The target is an HTH merR-type domain-containing protein.

Target sequence: MLIGELAQRTGVATRLLRYYEEQGLLHPHRDGNGYRSYPASAVATVARIRELLAAGLNTDDIALLMPCAEEAGPVQACEMSVRVMAERTADLERRIADLDRQRSELAAQLGASLAHAGGQPVPDLK

Starting binder: GPEDFLEALAKTKFTPEEKKKLIDSMQKIADLMAKGNLTAEEFKEISDADDIIEEIAKRKGIKEEDLEGMQEVIEDPELFDTAMKYINQ

Here is the predicted structure of the unmutated complex.
């Protein structure tokens, strides 16, 4: 199918599909007229890309993961996907910890300001 | 192609607000695509920038087929500079 049909079937703008190609996530071939041509499986591939982006993966992660995810192999192919997801999860845990520290410091500063103004204990803000 | 997009820009008169939005949106896409390794948030930024460009293009009568060349303009520094000059005229 051409890029216009893929866009219609996925609800993804044609320019965004070209951005996925530029990032190595889609691999169309050129037909006899030089147009981008996509297999029927490209609809599922685009849906998978959107799911993995929504899960917090970056395009480099998705590019490494896609061969495992497309084949859905139970053995060697799935080991790569487990490593990529585990590494991304660990990175997210570190970012959450950093944000939590920032939140706690601001809450303490707010509490000091409120205690100065009113003399009341500061609530724990979440 | 890219010449169709550039010709559409050269023929169009933009308001000062439209010029700023077009330049900022096209610059955002260029910067993010050059950075690579994009997050979901960064793809949303690209999508939002594309929506702004499409809205302005529709309002100014620029046809969708003329926008097909925009990605090539964004990816080529010389074509990008030409587009910026045409928007600012």
């Amino acid at each position: 199918m051409l890029i216009g049909e893929l866009a219609q079937r996925t609800g993804v703008a044609t320019r965004l599909l070209r951005y996925y190609e530029e990032q190595g996530l889609l691999h169309p071939h050129r037909d006899g007229n030089g147009y981008r041509s996509y297999p029927a499986s490209a609809v599922a591939t685009v849906a998978r890309i959107r799911e993995l982006l929504a899960a917090g993966l970056n395009t480099d992660d998705i590019a490494l993961l896609m061969p495992c995810a497309e084949e859905a192999g139970p053995v060697q192919a799935c080991e790569m996907s487990v490593r990529v997801m585990a590494e991304r999860t660990a990175d997210l845990e570190r970012r959450i910890a950093d944000l939590d520290r920032q939140r706690s410091e601001l809450a303490a500063q707010l509490g000091a300001s409120l205690a100065h103004a009113g003399g009341q204990p500061v609530p724990d803000l979440k | 192609g890219p010449e169709d997009f550039l010709e559409a820009l050269a023929k169009t008169k933009f308001t000062p607000e439209e010029k700023k939005k077009l330049i900022d949106s096209m610059q955002k896409i260029a910067d993010l695509m050059a950075k690579g390794n994009l997050t979901a948030e960064e793809f949303k930024e690209i999508s939002d920038a594309d929506d702004i460009i499409e809205e302005i293009a529709k309002r100014k009568g620029i046809k969708e087929e003329d926008l097909e060349g925009m990605q090539e303009v964004i990816e080529d520094p010389e074509l990008f500079d030409t587009a910026m000059k045409y928007i600012n005229q």

All structures and binding outcomes here are computer predictions of the interface, not measurements.

The L38A change is predicted to hurt binding relative to the starting design. Binder L38 sits in a loop, where it rests against target Q23 and hydrogen bonds through its backbone to target T59. Alanine keeps the backbone bonding but loses the Q23 contact, and binder I29, M33 and N37 lose contacts with target Y19, E22 and Q23, respectively. The leucine side chain probably helps seat this whole region. The starting design remains the current lead.

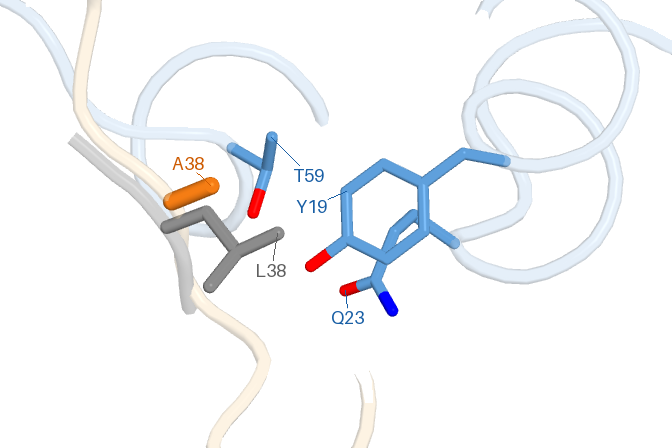
Binder mutation L38A, with the old side chain in gray, the new one in orange and target Y19, Q23 and T59 in blue. Each close-up shows one of several predicted models, with close polar atoms joined by dashes; only those that persist from model to model count as bonds in the text.

Next is D50W. Predicted outcome: loss of affinity. D50, on the binder's third helix, forms a salt bridge with target R15. Tryptophan can stack on an arginine, but it is bulky and cannot balance the charge. The mutant has no reliable modelled pose, so the missing salt bridge is only a likely explanation.

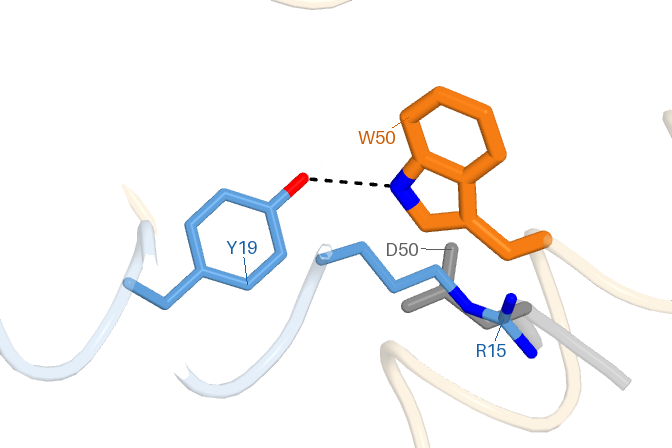
Binder mutation D50W beside target R15 and Y19.

After L38H, the binder is expected to show a large loss in affinity relative to the current lead. The loop leucine that lies against target Q23 becomes a polar ring, and the binder can no longer be placed with confidence. This suggests that the position prefers a hydrophobic side chain.

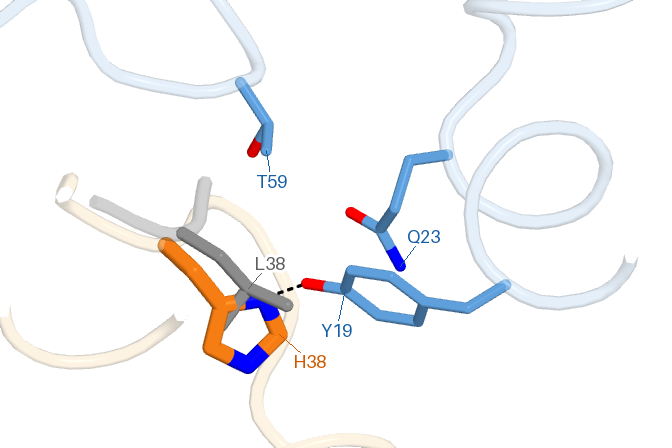
Binder mutation L38H with target Y19, Q23 and T59.

The G36L/A40W/L67Q/M70D change hurts predicted binding badly. In the current lead, binder G36 grazes target Q23, and binder A40 sits against target L53. On the fourth helix, binder M70 leans on target R15, which binder L67 only brushes. The mutant's placement is uncertain. Losing a flexible loop glycine or adding so much bulk at position 40 could be costly, but the effects cannot be separated.

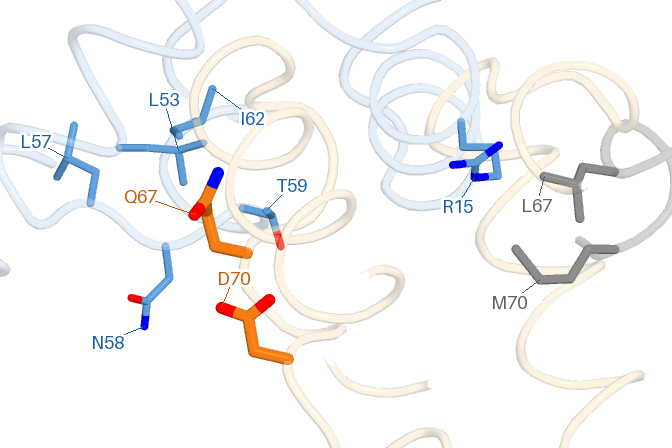
Binder mutations M70D and L67Q laid onto the earlier design's pose, with target R15, L53, N58 and T59 among the residues drawn.

For A40Y, the predicted outcome is a large loss of affinity. Binder A40, on the third helix, meets target L53 with just a methyl group. With tyrosine there, no convincing complex emerges, and the simplest reading is that the two surfaces come too close to admit an aromatic ring.

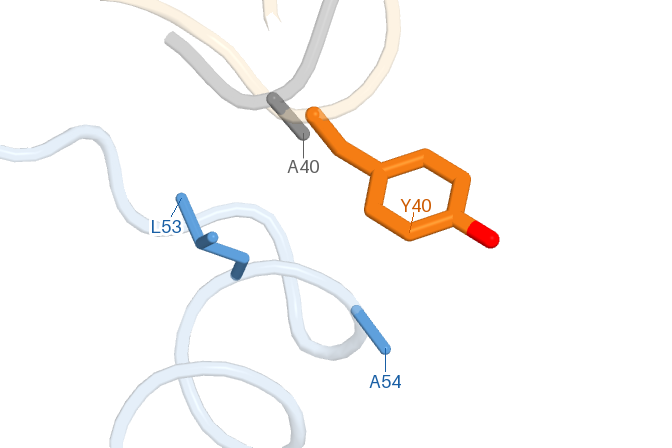
Binder mutation A40Y near target L53 and A54.

After A8E/I46A/D50W/E54F, computed affinity falls far below that of the current lead. Binder A8, on the first helix, has no lasting contact with the target. On the third helix, binder I46 lies against target Y19, while binder D50 and E54 form salt bridges with target R15. The mutant trims the hydrophobic side chain, replaces both acids with aromatics and has no dependable pose. D50W was already unfavorable alone, so it probably contributes.

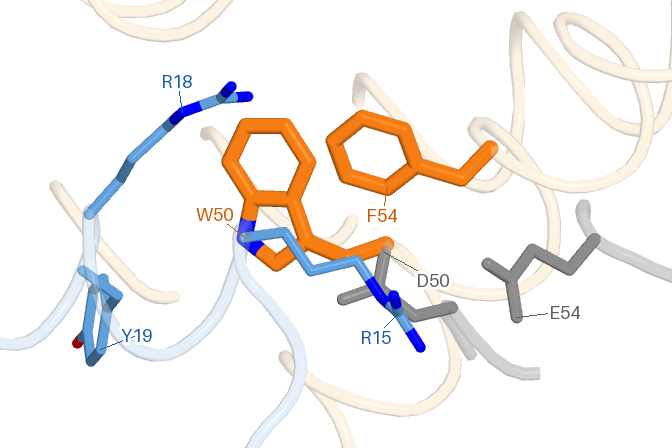
Binder mutations D50W and E54F with target R15, R18 and Y19.

The F43L change is predicted to help binding. Binder F43, on the third helix, sits among target L16, Y20, L53 and T59. Leucine keeps only the contacts with L16 and L53, and the binder shifts. Binder I29 moves from target Y19 to R15, binder M33 trades target E22 for R15, and the backbone of binder N37 bonds to target Y19 instead of Q23. A smaller hydrophobic residue may let the binder settle more comfortably, even though it touches less itself. This mutant becomes the current lead.

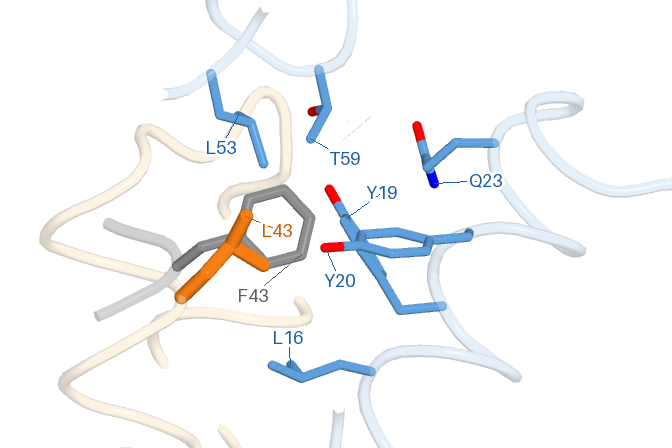
Binder mutation F43L among target L16, Y19, Y20, Q23, L53 and T59.

Next is I29A/L38I/L43H/I74L. Predicted outcome: loss of affinity. Binder A29, on the second helix, scarcely reaches target R15, while binder L74 now presses against it. Binder I38 preserves leucine's contacts with target Y19 and T59. Binder H43 keeps target L16 and L53, adds V12 and Y20, and hydrogen bonds to Y20. The longer contact list does not explain the loss, though burying a polar histidine among leucines or shortening residue 29 might. The F43L design stays in place.

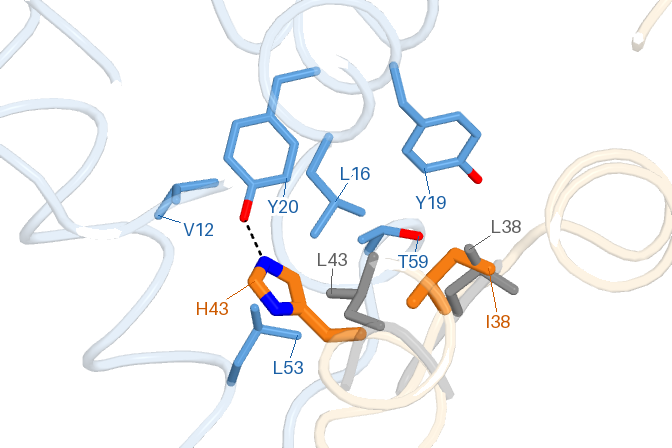
Binder mutations L43H and L38I with target V12, L16, Y19, Y20, L53 and T59.

After I29M/M70S/E75K, the binder is expected to gain affinity over the current lead. Binder E75, on the fourth helix, puts a negative charge close to target E22, and lysine turns that pairing into a salt bridge. Binder S70 hydrogen bonds to target R15, which methionine only skimmed, and binder M29 maintains its position's contact with that arginine. Elsewhere, binder I46 picks up target R15 and binder Q71 bonds to target E22, while binder N37 loses its bond to target Y19. The charge reversal is an appealing explanation, but it is not tested alone. All three mutations are carried forward.

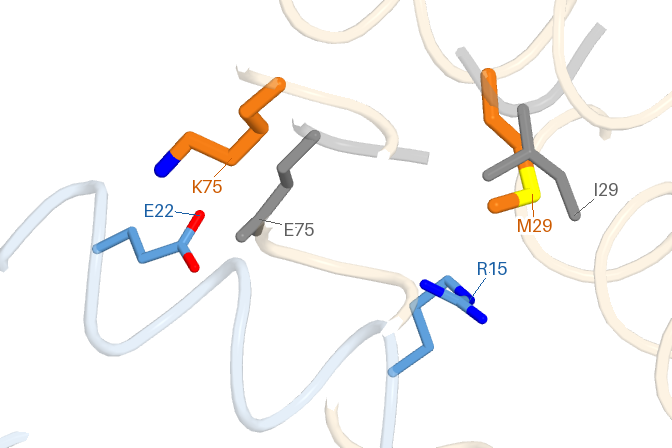
Binder mutations E75K and I29M with target R15 and E22.

The M29Y/T39Y/I46N/Q71Y change is predicted to hurt binding severely. Binder M29 and I46 both lie against target R15, and I46 also meets target L16. Binder Q71 hydrogen bonds to target R15 and E22, while binder T39, in the loop, only skirts target L53 and N58. The mutant cannot be positioned reliably. Three bulky tyrosines and a polar residue in a hydrophobic spot offer several possible causes.

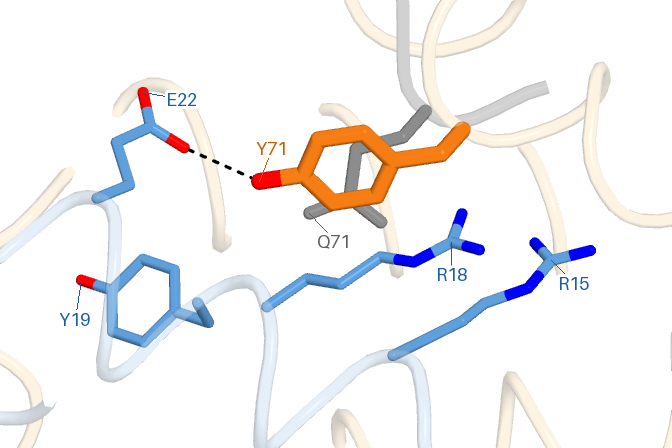
Binder mutation Q71Y near target R15, R18, Y19 and E22.

For G36S/L38V/D50Q/K75N, the predicted outcome is a large loss of affinity. Neutral amides replace binder D50 and K75, the salt bridge partners of target R15 and E22. In the binder's loop, G36 gains a side chain and L38 is shortened, both next to target Y19. With no trustworthy pose to inspect, weaker charge pairing and poorer loop packing are both plausible.

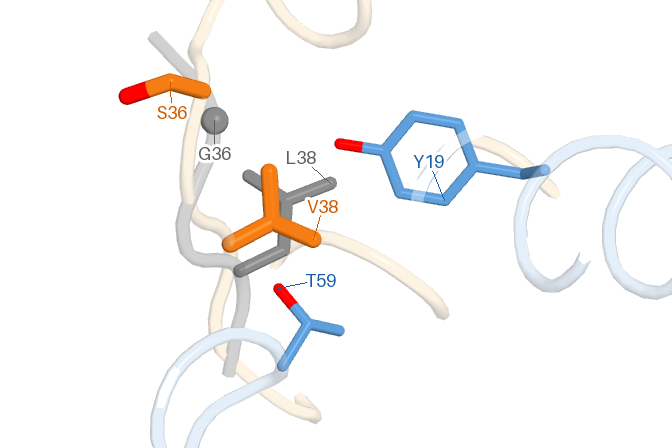
Binder mutations L38V and G36S beside target Y19 and T59.

After L38Y/Q71W/K75H, modelled affinity is far lower than the current lead's. Rings replace the binder leucine that rests on target Y19, the glutamine that bonds to target R15 and E22, and the lysine that pairs with E22. Tryptophan cannot reproduce glutamine's hydrogen bonding, and histidine is mostly uncharged at neutral pH. The complex is too uncertain to show which mutation matters most.

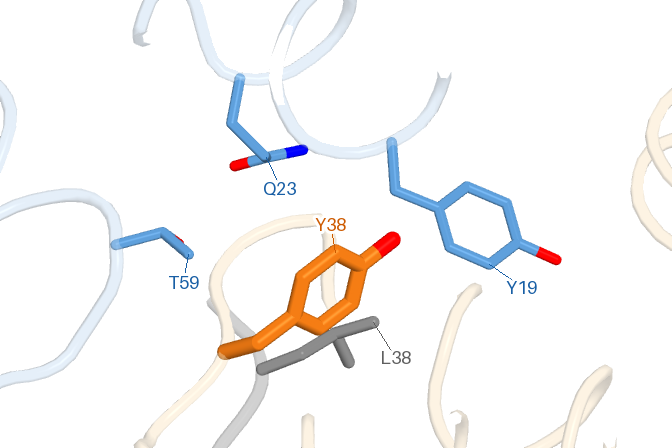
Binder mutation L38Y with target Y19, Q23 and T59.

The S70R change hurts predicted binding sharply. Binder S70 hydrogen bonds to target R15, whereas arginine finds no stable partner on the target. Binder M33, I46 and K75 also lose their packing against target R15, L16 and E22, respectively. A long, positive side chain is probably repelled by target R15, with effects that spread across the interface.

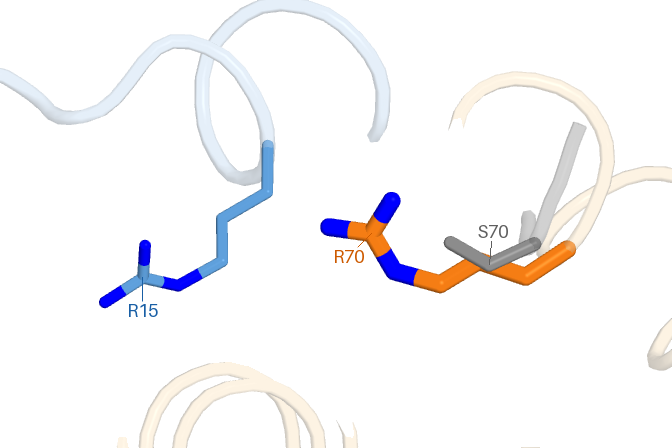
Binder mutation S70R beside target R15.

Next is L38F. Predicted outcome: a large loss of affinity. Binder L38 rests on target Y19 while its backbone bonds to target T59, and the phenylalanine mutant yields no credible pose. Since the side chain is still hydrophobic, the trouble presumably lies in fitting a larger, rigid ring among the current lead's neighboring residues.

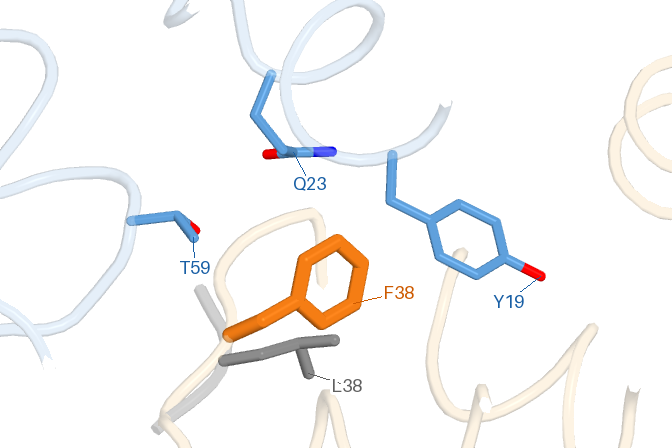
Binder mutation L38F with target Y19, Q23 and T59.

After N37D/A40S/D66S/S70M, the binder is expected to roughly match the current lead in affinity. Binder D37 keeps the loop's hydrogen bond to the backbone of target D60 and adds contact with target N58, but it brings a negative charge near target D60 and D61. Binder S40 and M70 only graze target L53 and R15, so the serine hydrogen bond at position 70 is gone. Binder residue 66 makes no lasting contact either way. Some packing is lost elsewhere and some gained, including binder L43 against target T59. The effects may simply cancel, and these mutations are not kept.

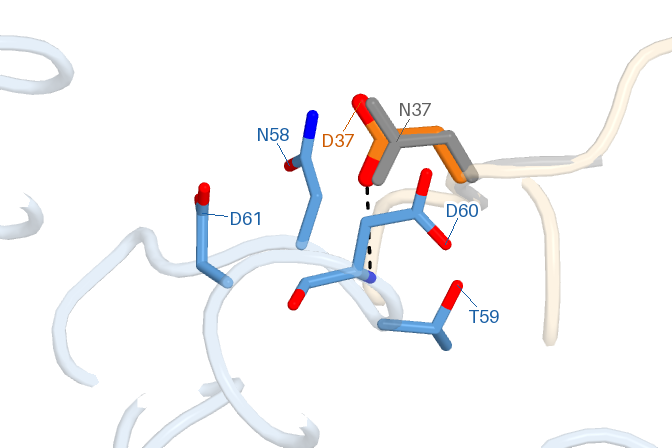
Binder mutation N37D alongside target N58, T59, D60 and D61.

The L38H change, now made on the current lead, is predicted to hurt binding greatly. Binder H38 retains the backbone bonding to target T59 and the contact with target Y19, and even adds a hydrogen bond to that tyrosine. However, binder M33 comes away from target R15 and Y19. The new bond apparently does not make up for a more polar side chain and looser packing nearby.

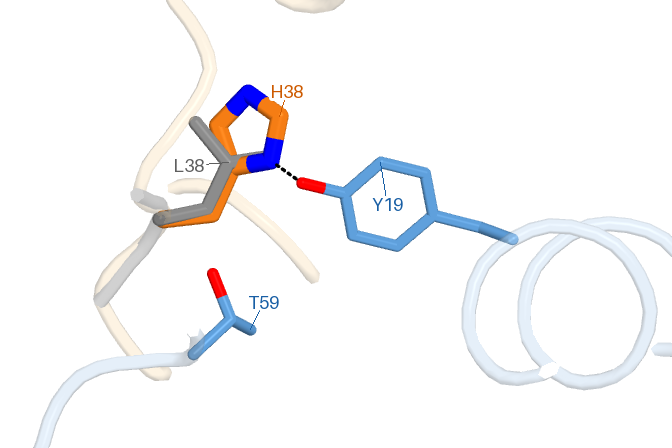
Binder mutation L38H with target Y19 and T59.

For M33L/L38I/D50Y, the predicted outcome is a large loss of affinity. Binder M33, on the second helix, spans target R15 and Y19, and binder L38 also meets Y19. Both stay hydrophobic but change shape, while tyrosine removes the acid that pairs with target R15. No clear binding mode appears. The result fits the other losses seen when binder D50 is replaced, without isolating that mutation.

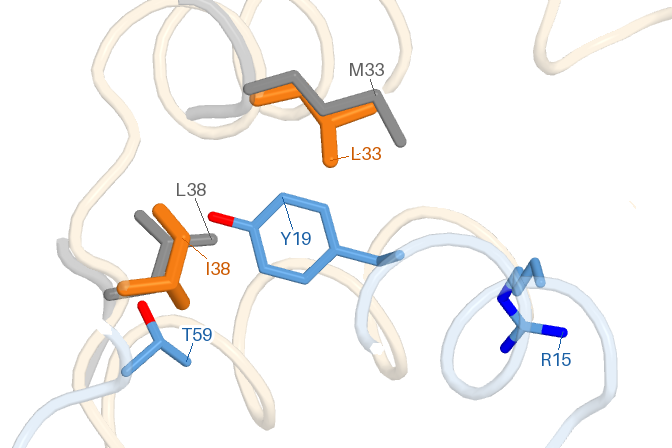
Binder mutations L38I and M33L near target R15, Y19 and T59.

After M33F/L38F/L43V/E68R, the binder shows a predicted gain in affinity over the current lead. Binder F38 keeps the Y19 contact and backbone bonding to T59 on the target, and now also packs against target L16 and T59. Binder V43 stays on target L16 and L53 but gives up leucine's contact with target Y19. Binder F33 covers target R15 and Y19 as methionine did, and binder R68 only brushes target R18. Elsewhere, binder N37 regains its backbone bond to target Y19, while binder Q71 loses its bond to target E22.

L38F alone was strongly unfavorable on the same background, so its context matters. Shrinking residue 43 may make room for the ring, although that pair is never tested separately. All four mutations are carried forward.

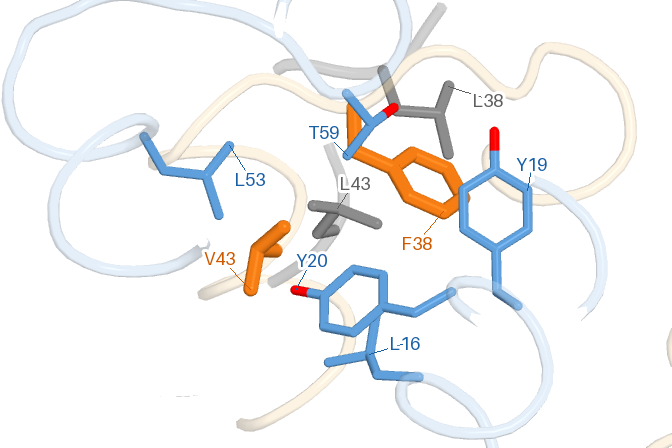
Binder mutations L38F and L43V among target L16, Y19, Y20, L53 and T59.

The I46P change is predicted to hurt binding badly. Binder I46 lies against target R15 and L16 from within the third helix. Proline has a shorter reach and lacks the backbone NH needed for helical hydrogen bonding. The mutant has no reliable pose, plausibly because it distorts the helix that also carries binder V43 and D50, and it is dropped.

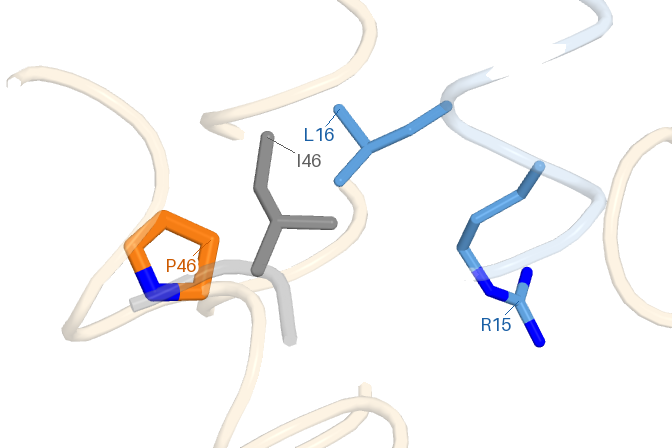
Binder mutation I46P laid onto the earlier design's pose, with target R15 and L16.

The best design overall is I29M/M33F/L38F/F43V/E68R/M70S/E75K relative to the start. Its interface is modelled with confidence, and it is predicted to bind far better than the starting binder.

Final sequence: GPEDFLEALAKTKFTPEEKKKLIDSMQKMADLFAKGNFTAEEVKEISDADDIIEEIAKRKGIKEEDLRGSQEVIKDPELFDTAMKYINQ

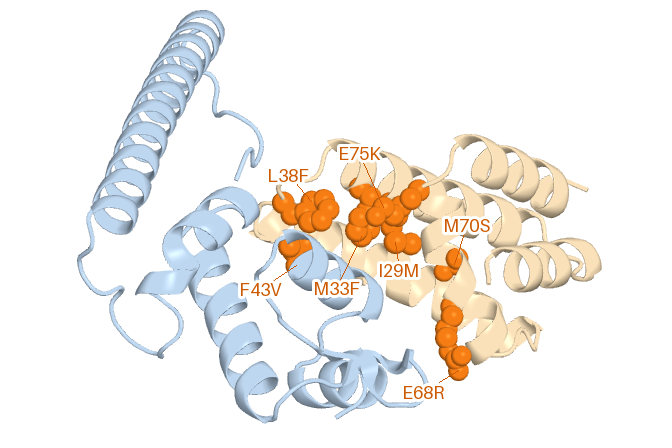
The whole final complex, with the target in pale blue, the binder in pale orange and side chains that differ from the start as orange spheres.

The predictions favor a closely fitted hydrophobic group against target L16, Y19, L53 and T59, supplied here by binder F33, F38, A40, V43 and I46. Binder position 40 should stay small, and position 43 does well with an aliphatic residue smaller than phenylalanine. Position 38 prefers a substantial hydrophobic side chain matched to its neighbors: leucine, or phenylalanine in the combination that includes F33 and V43. The binder's loop at positions 37 and 38 should keep its hydrogen bonds to target Y19, T59 and D60.

Around that group, the predictions favor complementing target R15 with an acid at binder position 50, nonpolar packing from positions 29, 33 and 46, and neutral hydrogen bonding partners at 70 and 71, though the case for serine at 70 is less firm. Target E22 pairs well with lysine at binder position 75. On the binder, avoid alanine or histidine at 38, large aromatics at 40, proline at 46, loss of the acid at 50 and arginine at 70.